# Designing a minibinder for an Enterobacter metallophosphoesterase

Target, the metallophosphoesterase: MYQKIEGEHWRHVWVVSDIHGCYQWLMDELKRRHFNHAADLLISVGDIIDRGPDSVKCLQLMQEKWFYAVRGNHEQMALDALENNDFSLWSINGGNWFTEITVAQQKQAKDLL

Starting binder: SNRFIMELDVPPGSTIPIYTVVVDGIKYVIIEVLEPGVKKEDAKVEYVIIDLGDKRKLKIISFKPQ

This is the structural model for those sequences.
């Protein structure tokens, strides 16, 4: 709901809209803008998973110091499904990828959510 | 697709409060930029991003009062 980034020395700060699993698109766009992974910050407005082809790779961005994401509706649906063990709403909204990945990847995805 | 990337104007040492509000069923992501030495009560909303769910009308509203 409320988050505050304490930034001291960022070269450039960027905002990205819904990624929805489009990891390669994001990497291509950052490359075109000469994004510096050591000095720049990317702020995501949430909805980084579901629908597109690479939700796991997009979640793995949460481990990077240059990437910050607000929790979107799709991340909330995932968390609710995991907490309640009820995947019906998430599945019809593009969350079926979670059942199609390995158990190890499922564990990592849970930790990154 | 309404996907975008944009650069923010963030002076060095700024803080960036990020939060969401829902007004009349519409979710807004608010991004503020607080320069060093500026009190929160004097802060101005710099960027508002509107996510309208599955029907996606994405609007970017920038507030830079004179």
């Amino acid at each position: 709901m409320y988050q505050k980034i304490e930034g001291e020395h960022w070269r450039h700060v960027w905002v990205v809209s819904d990624i929805h699993g489009c990891y390669q698109w994001l990497m291509d766009e950052l490359k075109r803008r000469h994004f510096n992974h050591a000095a720049d910050l990317l702020i995501s407005v949430g909805d980084i998973i579901d629908r597109g082809p690479d939700s796991v790779k997009c979640l793995q961005l949460m481990q990077e110091k240059w990437f910050y994401a607000v929790r979107g509706n799709h991340e909330q649906m995932a968390l609710d499904a995991l907490e309640n063990n009820d995947f019906s709403l998430w599945s019809i909204n593009g969350g079926n990828w979670f059942t199609e990945i390995t158990v190890a990847q499922q564990k990592q995805a849970k930790d990154l959510l | 697709s309404n996907r975008f990337i944009m650069e923010l104007d963030v002076p060095p040492g700024s803080t960036i409060p990020i939060y969401t509000v829902v007004v009349d069923g519409i979710k807004y992501v608010i991004i503020e930029v607080l320069e060093p030495g500026v009190k929160k009560e004097d802060a101005k909303v710099e960027y508002v991003i509107i996510d309208l769910g599955d029907k996606r009308k994405l609007k970017i509203i920038s507030f830079k009062p004179q």

All structures and binding outcomes here are computed predictions, with no experimental measurement behind them.

## The edge of the interface and the paired strands

Round 1 makes the binder change D54A, which on its own is predicted to be binding-neutral. This loop aspartate only grazes target R51, and alanine has no lasting contact. The starting design remains the running best.

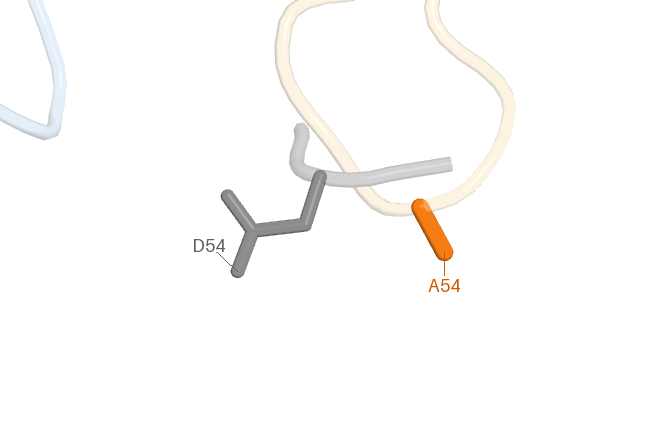
D54A, with the old binder overlaid on the new pose, the old side chain gray and the new one orange; target residues, blue in close-ups, are too distant to be drawn here. Only one of the repeated predictions is pictured each time, with dashes for its possible hydrogen bonds; only those that persist from model to model count as bonds in the text.

Round 2 brings L8F, in the binder's first strand, and predicted affinity worsens sharply. Like leucine, phenylalanine makes a backbone hydrogen bond with target V13 and rests against target V13 and V15. The contacts do not explain the loss, though the rigid ring may fit poorly. The change is dropped.

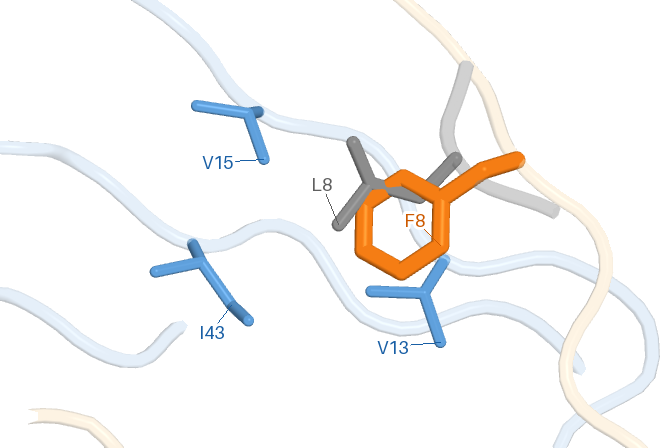
L8F with target V13, V15 and I43.

For the I16L variant of round 3, the computed strength of binding persists. This second-strand position keeps its backbone hydrogen bond with target I5 but loses its side-chain contact with target V13, apparently at little cost. The running best keeps isoleucine.

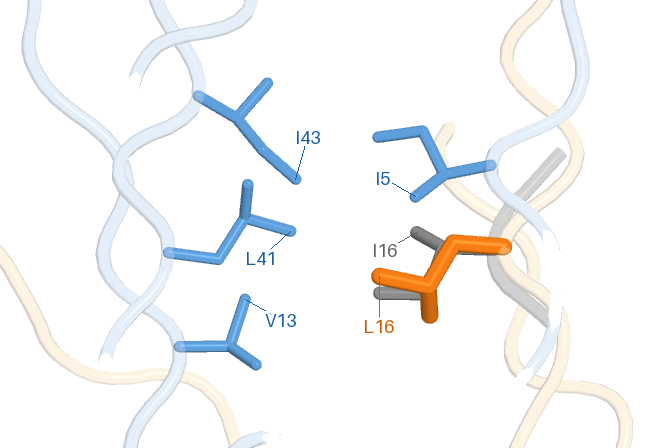
I16L with target I5, V13, L41 and I43.

Taken alone, D54F in round 4 appears binding-neutral in the model. The faint contact with target R51 goes, and the aromatic ring finds no stable partner. The running best stands.

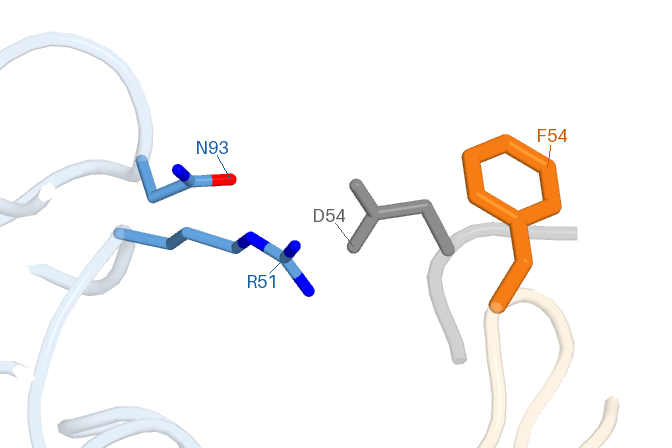
D54F with target R51 and N93.

Round 5 tries D54Q, and predicted affinity is maintained. Glutamine brushes target M77 where aspartate brushed target R51. Small, aromatic and polar replacements all behave alike, which suggests that this loop position contributes little. Aspartate stays.

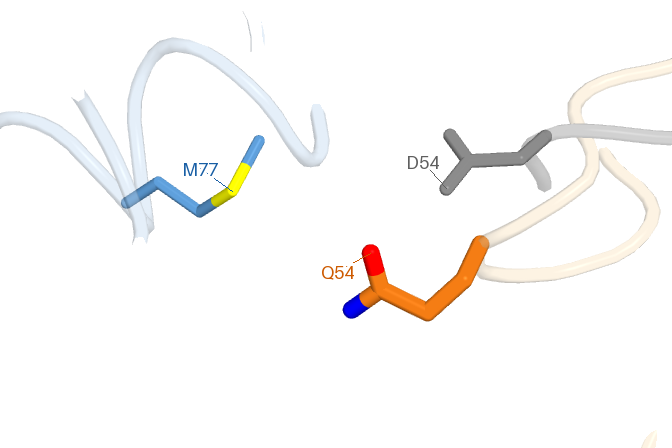
D54Q with target M77, the old binder overlaid on the new pose.

With L8M in round 6, modelled binding strength holds steady. Methionine preserves the backbone bond to target V13 and the packing against target V13 and V15. Its flexible, nonpolar chain can probably adapt to leucine's space in a way that phenylalanine cannot. With nothing gained, leucine remains.

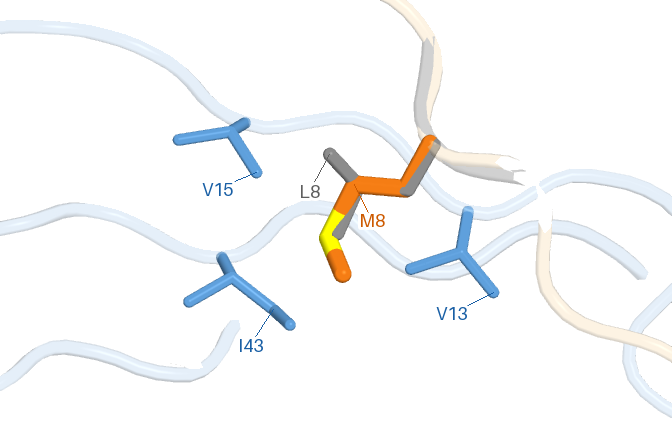
L8M with target V13, V15 and I43.

## Surfaces around target V45, S17 and I5

By itself, I49L in round 7 is predicted to leave binding about the same. Isoleucine in the binder's fourth strand leans on target V45, while leucine makes no persistent contact. Binder V29 gains a contact with target V70, which may compensate. The change is not kept.

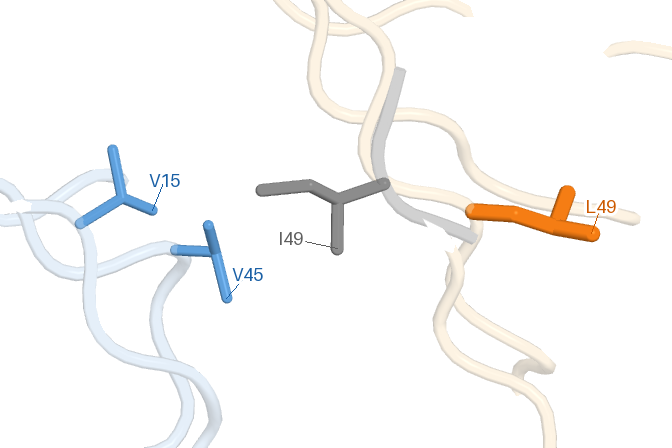
I49L with target V15 and V45.

Round 8 introduces F4E, and expected affinity is essentially unchanged. This binder loop residue still hydrogen-bonds to target S17 through its backbone. The ring's packing against that serine disappears, and binder L58 now touches it instead. The ring seems dispensable, but the starting design is still the running best.

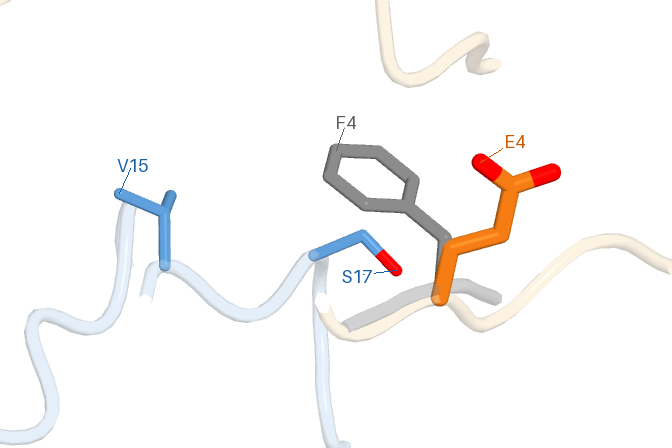
F4E with target V15 and S17.

For the I16F variant of round 9, the predicted strength of binding grows greatly. Phenylalanine retains the backbone bond with target I5 and the contact with target V13, and adds packing against target I5 and G7. Elsewhere, binder T15, V29 and L52 gain contacts with target E6, V70 and V45 respectively, while binder T20 loses its backbone bond with target M1.

Since leucine brings no benefit here, the likely lesson concerns size and shape: the ring may fill a nonpolar space that the smaller side chains leave partly empty. The I16F design becomes the running best.

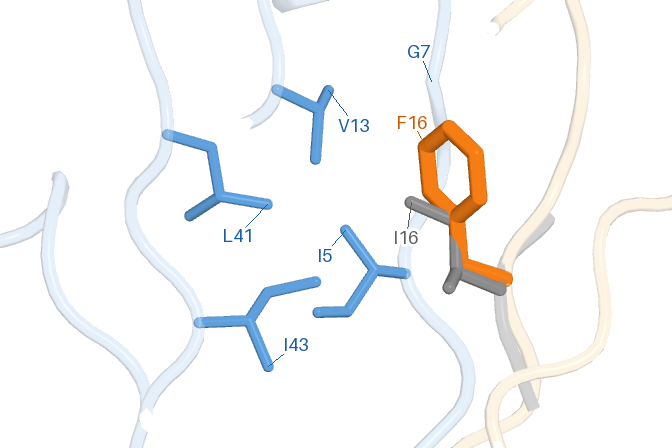
I16F with target I5, G7, V13, L41 and I43.

## The binder's N-terminus and its first two strands

Taken on its own, S1G in round 10 is computed to be binding-neutral. The binder's terminal serine hydrogen-bonds to target D18, and glycine gives that up. Such a bond may be worth little at a chain end, where motion and water compete with it. Serine is retained.

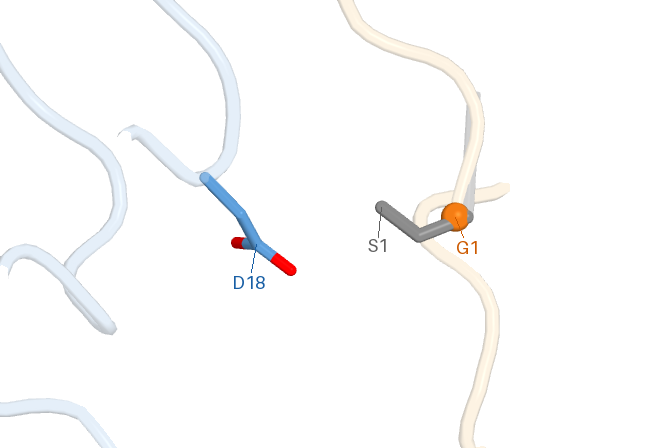
S1G with target D18.

Round 11 tests L8N, and predicted affinity falls steeply. The backbone bond with target V13 survives, but the packing against target V13 and V15 is lost. New hydrogen bonds from binder D9 to target H12 and from binder G13 to target G7 do not rescue the design, which is set aside.

A polar amide is probably a poor neighbor for two valines. Together with the phenylalanine and methionine results, this suggests that binder position 8 needs a side chain that is nonpolar without being too bulky.

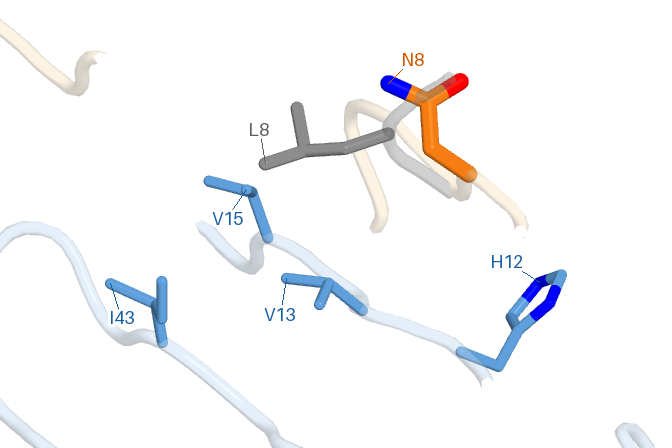
L8N with target H12, V13, V15 and I43.

With I18L in round 12, modelled binding strengthens. This second-strand residue keeps its backbone bond with target Q3 and its contact with target I43, but trades packing against target I5 and Y68 for target Q3 and V70. Binder T20 also reaches target V70, and binder I31 meets target I43. Meanwhile, binder T15 and F16 let go of target K4 and G7 respectively.

Leucine is the same size as isoleucine but branches one carbon farther from the backbone, which may suit this nonpolar patch better. The running best now carries I16F and I18L.

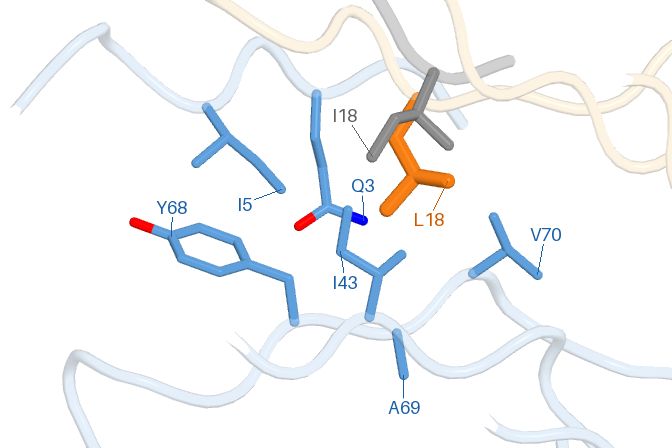
I18L with target Q3, I5, I43, Y68, A69 and V70.

## Along target H12 to S17 and the neighboring helix

Taken alone, F4R in round 13 is predicted to disfavor binding strongly. Arginine keeps the backbone hydrogen bonds with target S17 and loses the ring's packing. Glutamate does the same without penalty, albeit in an earlier design, so the missing ring is unlikely to be the whole cause.

Positive charge or wider shifts may matter: binder L18 and T20 lose their contacts with target Q3 and V70, and binder K27 loses a hydrogen bond to the backbone of target R71. The change is discarded.

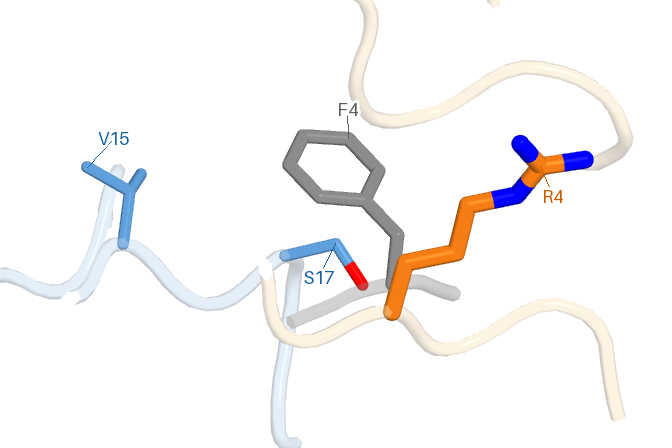
F4R with target V15 and S17.

Round 14 makes E7D, in the binder's first strand, and computed affinity is maintained. The shorter acid still lies against target W14 but no longer hydrogen-bonds to target H12, so that bond seems to add little. The running best keeps glutamate.

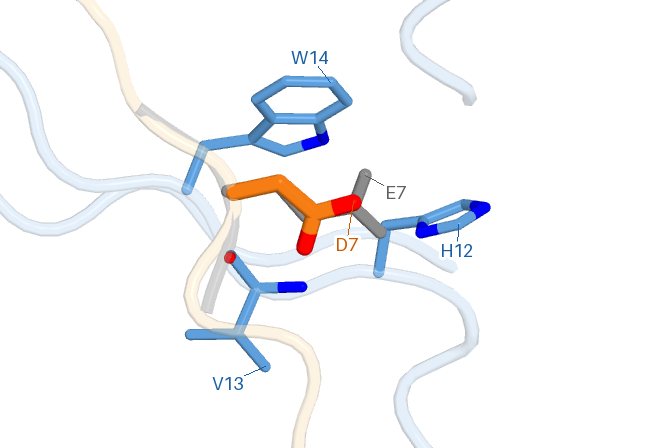
E7D with target H12, V13 and W14.

For the binder's I5Y variant in round 15, the predicted strength of binding shrinks greatly. Isoleucine sits between target strand residues W14 and V16 and target helix residues W25, E29 and R33. Tyrosine touches all of these and also target L26, L30 and L42. Elsewhere, binder F16 loses contact with target I43, and binder K27 loses a hydrogen bond to target N73.

More neighbors need not mean a better fit. The ring may crowd the pocket, or bury its hydroxyl among leucines that cannot hydrogen-bond to it. Isoleucine stays.

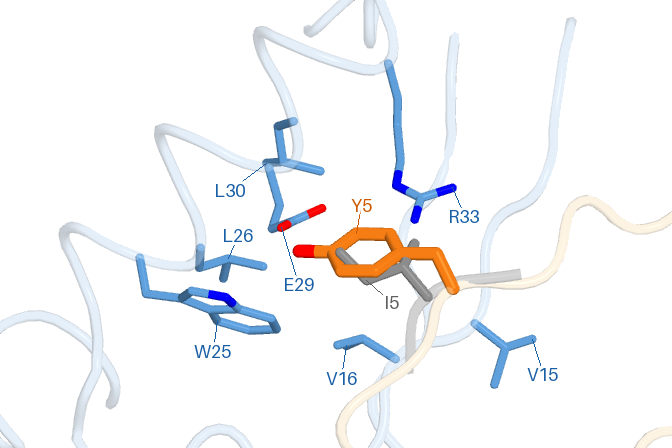
I5Y with target V15, V16, W25, L26, E29, L30 and R33.

On its own, R3N in round 16 appears binding-neutral in the prediction. The binder's loop arginine hydrogen-bonds to the backbone of target D18 and I19 and lies against target C22 and W25. Asparagine merely skims target S17 and D18. The contacts do not explain why losing so much costs so little, and the running best is unchanged.

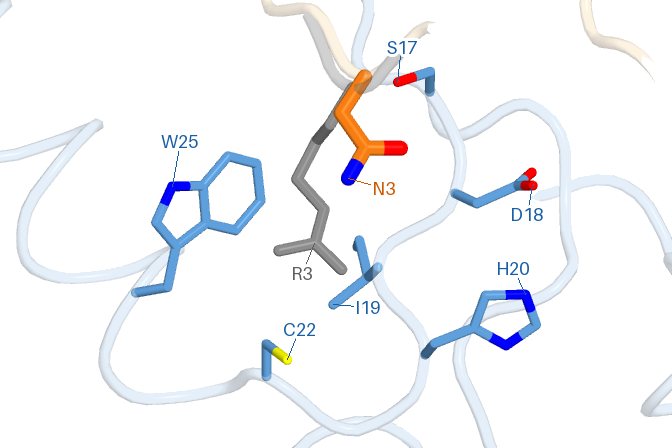
R3N with target S17, D18, I19, H20, C22 and W25.

## The interface as a whole

The best design overall carries I16F and I18L. It is predicted to bind far better than the start, and its interface is modelled with confidence.

Final binder: SNRFIMELDVPPGSTFPLYTVVVDGIKYVIIEVLEPGVKKEDAKVEYVIIDLGDKRKLKIISFKPQ

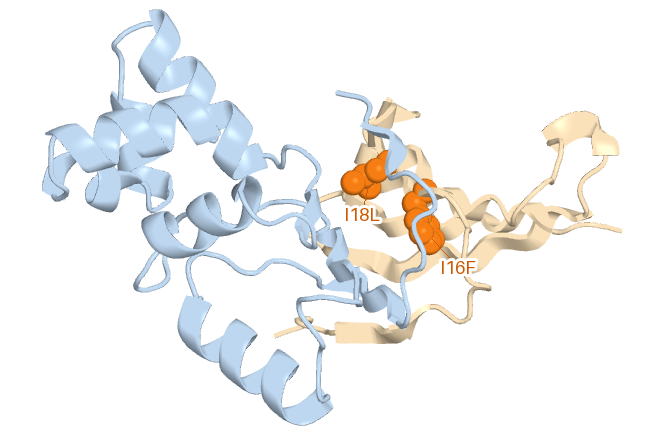
The final complex, with the target pale blue, the binder pale orange and the side chains changed by I16F and I18L as orange spheres.

The predictions favor a binder that pairs its backbone with two target strands: binder positions 4, 6 and 8 with target S17, V15 and V13, and binder positions 16 and 18 with target I5 and Q3. Nonpolar side chains of suitable shape appear to carry the interface along these strands. The favored choices in the binder are isoleucine at 5, leucine or methionine at 8, phenylalanine at 16 and leucine at 18. Binder positions 1, 3, 7, 49 and 54 tolerate the replacements tried.

The predictions argue against tyrosine at binder position 5, phenylalanine or asparagine at 8, and arginine at 4. They favor added bulk only where the target seems to have room for it, as it does beside binder position 16.